The starting design is a nanobody that rests its CDR3 loop against a mostly helical surface of its target, the DnaA helix-turn-helix protein from Hyphomicrobiales.

Target: MNRLNEDELYELSFRVCIAVVKESFNHIPVERIISPNHGEFDAYLARQIVLHLLVHEFGLVRTRIGKLIEVRRTALNASIRTIDNRLDDEDFAAQYRLWASRAKDLYLDKLAEAA

Starting nanobody: QVQLVESGGGSVQAGGSLRLSCAASGSISSFKAVAWFRQAPGKGREGVAVILNGPVLSDAVKGRFTISQDNAKNTLYLQMNSLKPEDTAMYYCAATAILISESTRFNPENYYYWGQGTQVTVSS

Structure prediction before any mutation:
């Protein structure tokens, strides 16, 4: 039985997505992925990937994501478009599928622990 | 880039008091939650106190500890009274920039900014 409420599920989704993406950006501290500084292109890319996973793989509502993590709706939408465009590249798409699969597996493991 | 630095740890006898400080290099008021965690040898990090829409203490320290913050000084405090040997641990200041729920306020996985810790040792 799932004992987590909707807010807790959003928090869990965020935690697993950032953990999985961080493995590909292991030199960047998590706080820089959450709040990239100007010119930190790798941190910004990592953030865009996390946001895309939350919306498209986890089905989270964009306004709720904006409350969870500080991001304006227009920036969130632009991030989604940027990753959609990158998915035309076969190597990026293959890597993205690995992130998505691993994030979903980790999410289910963590959810089972909370039951 | 925010840095957290704890101070005020030390050795004290049971029944004594200590006051821990956590200095933040950035605006502490910009975090969604700020907290104290502790870790005894061989154990996981456990929540002690958090400021999330007001101060909240763990059951283990209610009535003995007080958490507060001074936004002008960018400092988080933990006043520890009536200390017991089981309070012996490394104490960590932690913060998060994401909105967290009341039920997960003591989950260390929701905190992404951590200090290096200050040791508290309580002898009987």
């Amino acid at each position: 039985m799932n004992r987590l409420n909707e807010d807790e599920l959003y928090e869990l989704s965020f935690r697993v997505c950032i953990a999985v993406v961080k493995e590909s950006f292991n030199h960047i501290p998590v706080e820089r992925i959450i709040s990239p500084n100007h010119g930190e292109f790798d941190a910004y890319l990592a953030r865009q990937i996390v946001l895309h996973l939350l919306v498209h793989e986890f089905g989270l509502v964009r306004t709720r994501i904006g409350k969870l993590i500080e991001v304006r709706r227009t920036a969130l939408n632009a991030s989604i478009r940027t990753i959609d465009n990158r998915l035309d590249d076969e190597d990026f798409a293959a890597q993205y599928r690995l992130w998505a699969s691993r994030a979903k597996d980790l999410y289910l493991d963590k959810l089972a622990e909370a039951a | 880039q925010v840095q957290l630095v704890e101070s005020g740890g030390g050795s004290v006898q049971a029944g004594g008091s200590l006051r821990l400080s956590c200095a933040a290099s950035g605006s502490i008021s910009s975090f969604k939650a700020v907290a104290w965690f502790r870790q005894a040898p061989g154990k996981g990090r456990e929540g002690v106190a958090v400021i999330l829409n007001g101060p909240v203490l763990s059951d283990a320290v209610k009535g003995r500890f007080t958490i507060s913050q001074d936004n002008a000084k960018n400092t988080l405090y933990l006043q520890m009274n009536s200390l017991k040997p089981e309070d012996t641990a490394m104490y960590y200041c932690a913060a998060t920039a994401i909105l967290i729920s009341e039920s997960t306020r003591f989950n260390p996985e929701n905190y992404y900014y951590w200090g290096q810790g200050t040791q508290v040792t309580v002898s009987s």

Numbering is sequential along each chain, not by an antibody scheme. Binder I98 and Y112 cover a hydrophobic patch formed by target F14, V30, I34 and L68. Binder S101, T104 and N110 hydrogen-bond to target E11, and binder E109 forms salt bridges with target R15 and K110. All structures and binding effects here are computed, not measured.

## Mutant 1

Does the I98→L mutant hold the target more tightly?

Result: Seemingly not; its predicted grip loosens. The isoleucine packs against target F14 and L68. Leucine is similarly hydrophobic but branches differently, and the mutant has no reliable pose to explain the loss.

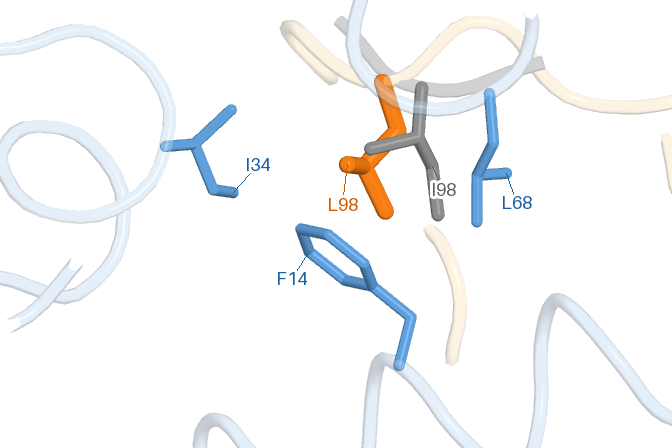
I98→L beside target F14, I34 and L68, with the old side chain gray, the new one orange and target residues blue. Here and below, any dashes link polar atoms that lie close in one sampled model; only those that persist from model to model count as bonds in the text.

## Mutant 2

Would N110→Y bind any differently from the running best?

Result: Yes, more weakly, by prediction. The asparagine hydrogen-bonds to target E11 and R15. The mutant's placement is uncertain, but a bulky ring probably cannot reproduce that bridge.

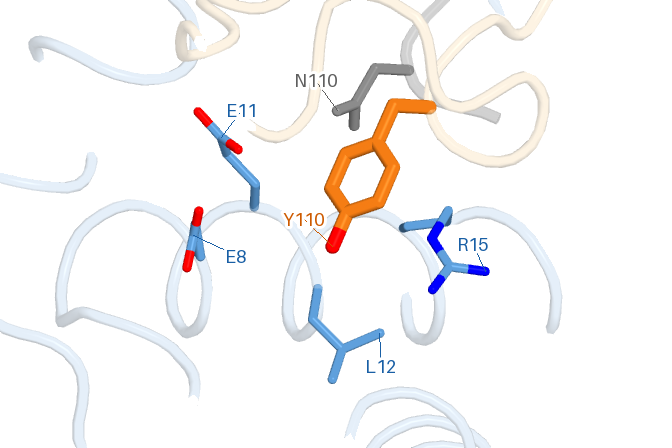
N110→Y near target E8, E11, L12 and R15.

## Mutant 3

If we introduce N110→E, does binding go down?

Result: Yes, predicted binding drops, and no dependable pose emerges. Glutamate could suit target R15, but it lacks asparagine's hydrogen-bond donor and may repel target E11.

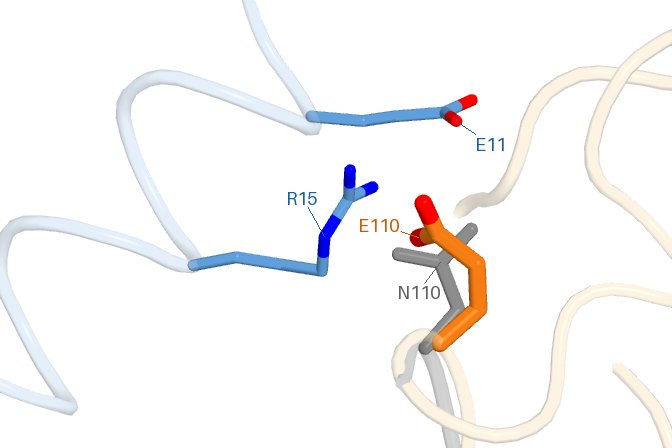
N110→E laid onto the earlier pose, with target E11 and R15.

## Mutant 4

Does Y112→R make the binder stickier?

Result: No, it is predicted to be less sticky. The tyrosine lies against target F14, V30 and I34. Charged arginine is probably a poor cover for this greasy patch, though its position is unresolved.

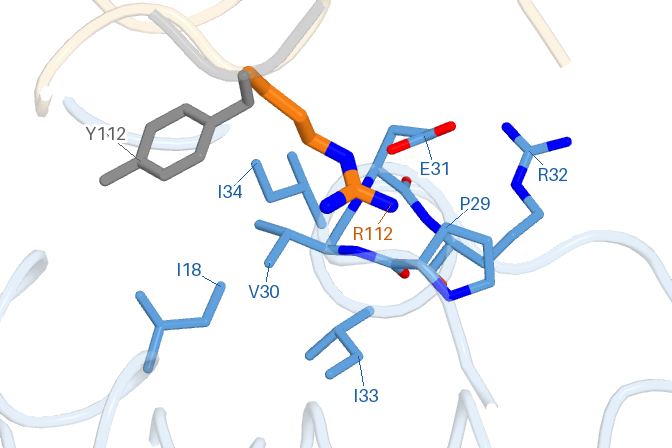
Y112→R laid onto the earlier pose, near target V30, E31 and I34.

## Mutant 5

Does L99→A give a tighter hold?

Result: Seemingly yes; the modelled grip tightens, and this becomes the running best. The backbone-to-backbone hydrogen bond with target L68 survives, and alanine also packs against that residue. A smaller side chain may let the loop settle closer.

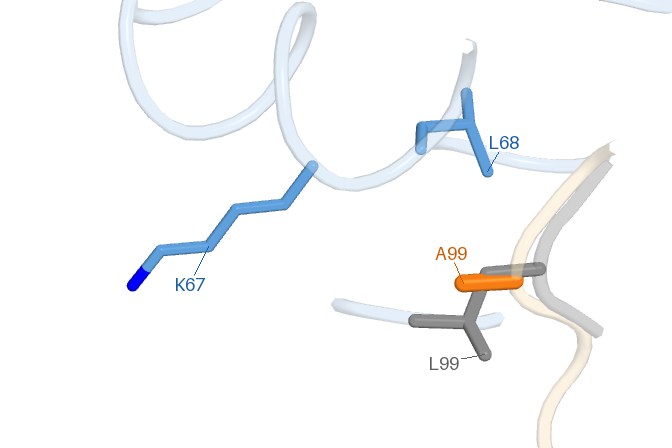
L99→A beside target K67 and L68.

## Mutant 6

Would I100→R/S103→N change how the nanobody binds?

Result: Yes, it is expected to bind far more weakly. In the running best, binder I100 leans on target E11 and binder S103 hydrogen-bonds to target E8. The mutant has no convincing pose, and either larger side chain could be responsible.

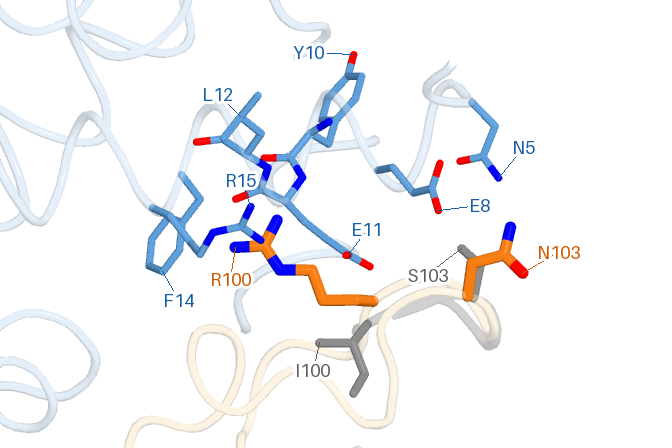
I100→R/S103→N laid onto the earlier pose, near target N5, E8, E11 and F14.

## Mutant 7

If we introduce S101→A/T104→S, does binding go down?

Result: No, computed binding goes up, and both edits are kept. Both positions still hydrogen-bond to target E11, with 101 using its backbone, which needs no hydroxyl. Binder A101 gains packing against target D7 and binder S103 gains a hydrogen bond to target N5, while binder I98 loses contact with target I69. Smaller side chains may seat the loop better, but neither edit can be credited alone.

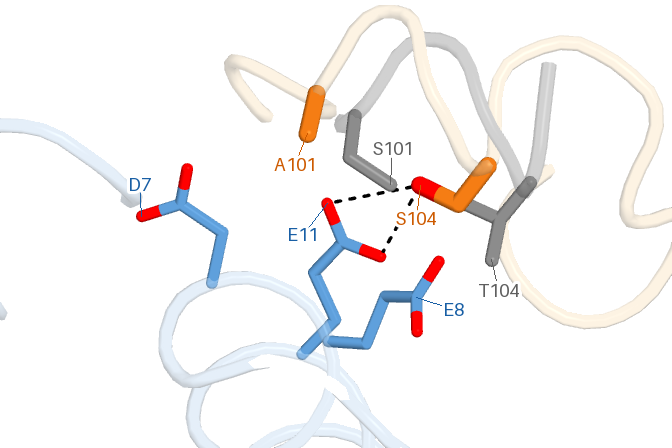
S101→A/T104→S beside target D7, E8 and E11.

## Mutant 8

Does N53→K/I98→L make the binder stickier?

Result: Yes, stickier in the prediction, and both edits carry forward. Position 53, in CDR2, makes no lasting target contact before or after. Position 98 stays against target F14 and trades target L68 for I34. Since I98→L alone hurts the starting design, the gain could reflect the altered loop around it, the lysine, or both.

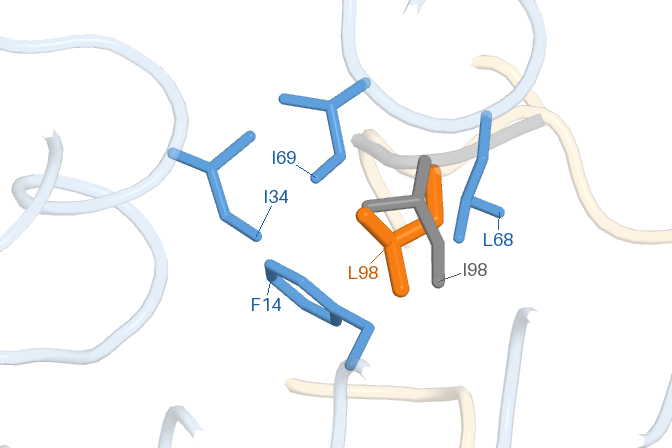
I98→L among target F14, I34, L68 and I69.

## Mutant 9

Does the A99→Y/S103→H mutant hold on more tightly?

Result: Seemingly not; its predicted grip loosens sharply. Binder A99 sits against target L68, and binder S103 hydrogen-bonds to target N5 and E8. Rings may crowd either site, but no trustworthy pose shows which.

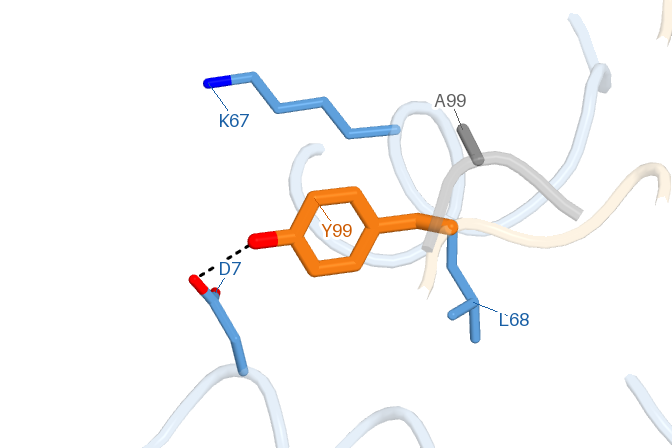
A99→Y near target D7, K67 and L68.

## Mutant 10

Would L98→Q bind any differently from the running best?

Result: Yes, far more weakly, as modelled. Glutamine still reaches target F14 and touches L68 instead of I34, but its polar amide probably suits this hydrophobic patch poorly. Binder I100 and A101 also lose their packing against target E11 and D7, respectively.

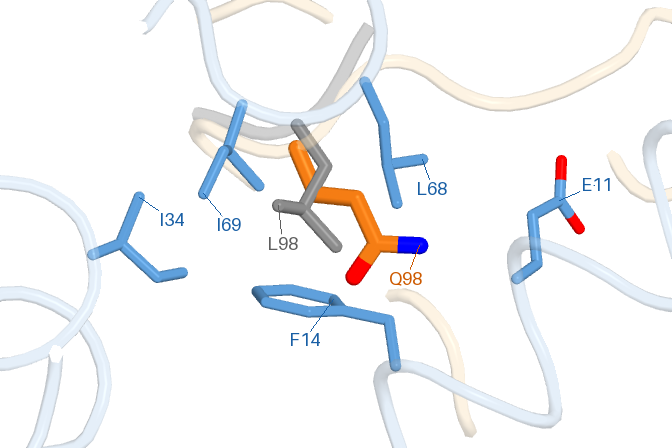
L98→Q among target F14, I34, L68 and I69.

## Mutant 11

If we introduce I100→N, does binding go down?

Result: Yes, predicted binding drops steeply, leaving no clear pose. The isoleucine packs against target E11. Even glutamate has a nonpolar stem, which a polar asparagine may cover less well.

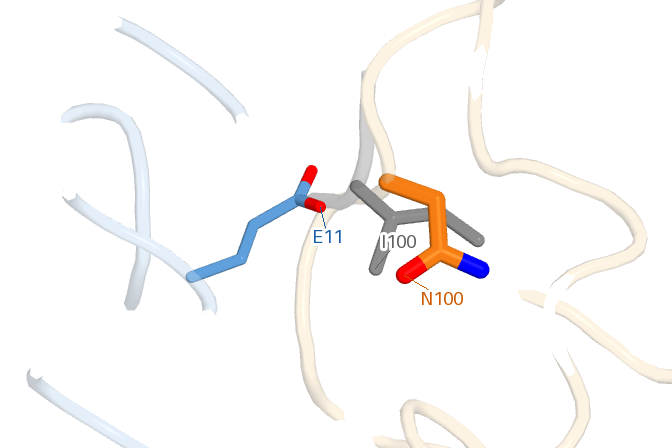
I100→N beside target E11.

## Mutant 12

Does A97→T make the binder stickier?

Result: Yes, it is computed to be stickier and becomes the running best. The alanine has no steady target contact, whereas threonine grazes target I34, S35 and L68. It may fill a little space or support CDR3, but such faint contacts do not settle the reason.

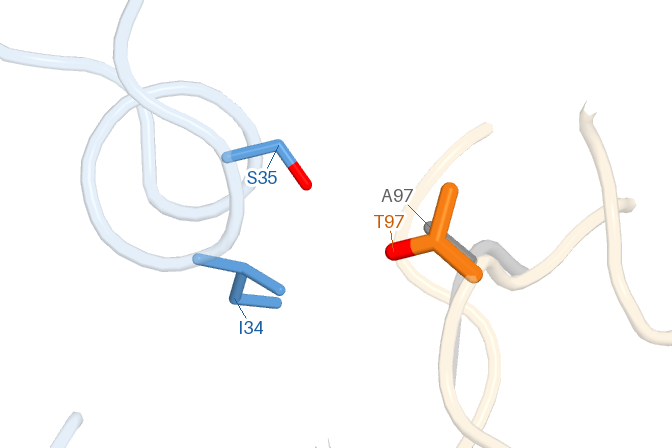
A97→T near target I34 and S35.

## Mutant 13

Does S104→Y give a tighter hold?

Result: Seemingly not; the modelled grip is much looser. Serine hydrogen-bonds to target E11. The mutant cannot be placed reliably, and tyrosine probably carries its hydroxyl too far out, on too large a ring, to substitute.

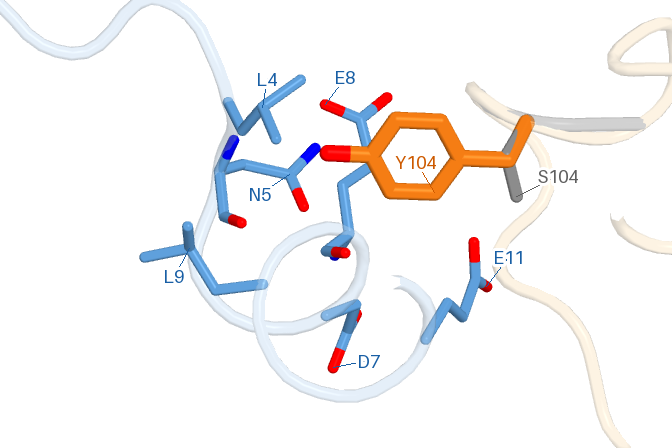
S104→Y laid onto the earlier pose, near target N5, D7, E8 and E11.

## Mutant 14

Would S104→L change how the nanobody binds?

Result: Yes, it is predicted to bind far more weakly, again without a settled pose. Leucine's side chain cannot hydrogen-bond to target E11. Together with the tyrosine result, this suggests a site for a small hydroxyl-bearing residue.

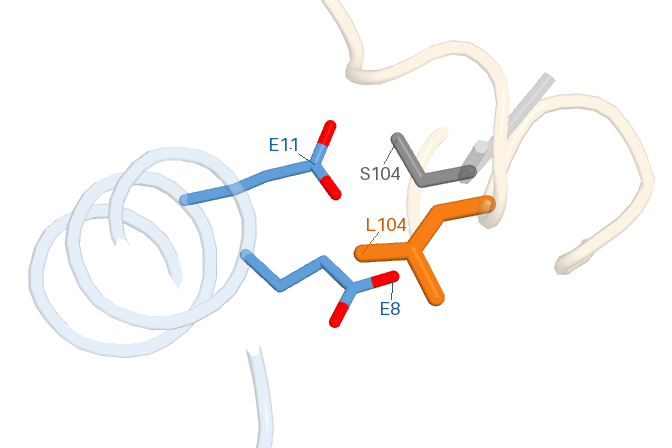
S104→L beside target E8 and E11.

## Mutant 15

If we introduce A99→I, does binding go down?

Result: Yes, computed binding falls a long way. Isoleucine keeps the backbone bond and packing with target L68 and adds contact with target K67, but binder I100 loses its packing against target E11. Bulk here may displace the neighbouring residue, consistent with alanine outperforming leucine.

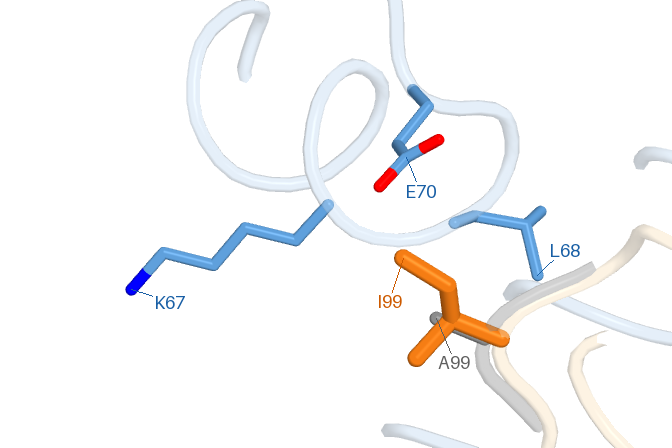
A99→I beside target K67, L68 and E70.

## Mutant 16

Does L98→Q/S103→P make the binder stickier?

Result: No, it is predicted to be far less sticky, with no credible pose. In the running best, binder L98 packs against target F14 and I69, and binder S103 hydrogen-bonds to target N5 and E8. Glutamine alone is already costly in mutant 10. Proline removes a hydroxyl and constrains the backbone, but its share is unknown.

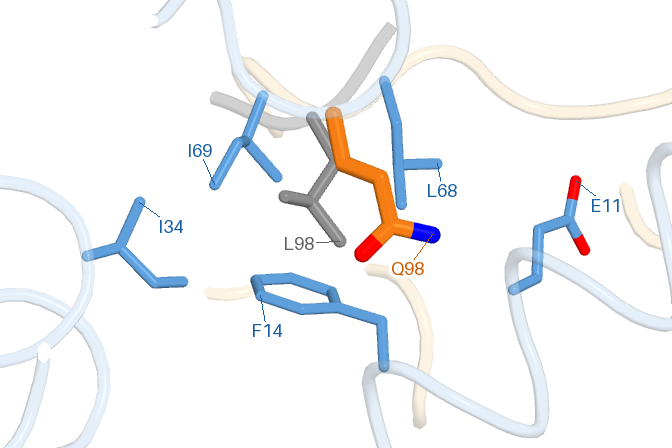
L98→Q near target E11, F14, I34, L68 and I69.

## What the target wants

The best design overall is mutant 12, carrying N53→K/A97→T/I98→L/L99→A/S101→A/T104→S. It is predicted to bind far better than the start, with a confidently modelled interface.

Final nanobody: QVQLVESGGGSVQAGGSLRLSCAASGSISSFKAVAWFRQAPGKGREGVAVILKGPVLSDAVKGRFTISQDNAKNTLYLQMNSLKPEDTAMYYCAATTLAIAESSRFNPENYYYWGQGTQVTVSS

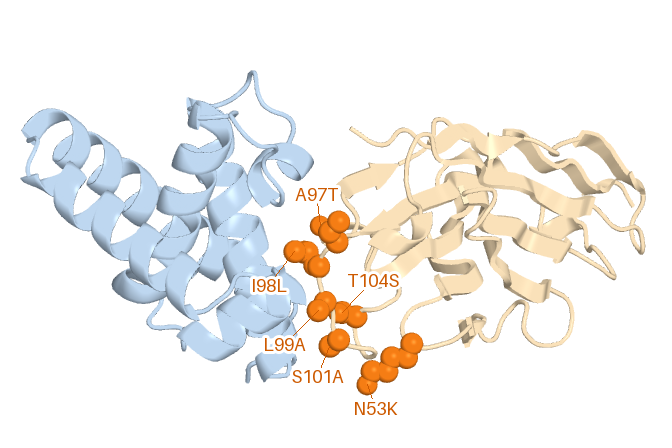
The final complex, with the target pale blue, the binder pale orange and side chains that differ from the start as orange spheres.

The predictions favor a CDR3 that covers the target's hydrophobic patch while hydrogen-bonding around target E11. For packing, they favor a hydrophobic residue at binder 98 against target F14 and I69, tyrosine at 112 against target V30 and I34, and isoleucine at 100 against target E11. Threonine is preferred to alanine at binder 97, on the patch's edge.

Small residues are favored between these anchors: alanine at binder 99 and 101, whose backbones bond to target L68 and E11, and serine at 103 and 104, facing target N5, E8 and E11. The evidence for 101 and 103 comes only from paired edits. Binder N110 supplies a neutral amide bridging target E11 and R15.

Binder K32 in CDR1 and E109 form salt bridges with target E70 and R15, and binder Y113 rests against target E31, though no edit tests these positions. In the binder, the predictions argue against bulk at 99 or 104, polar replacements at 98 or 100, arginine at 112, and a ring or negative charge at 110.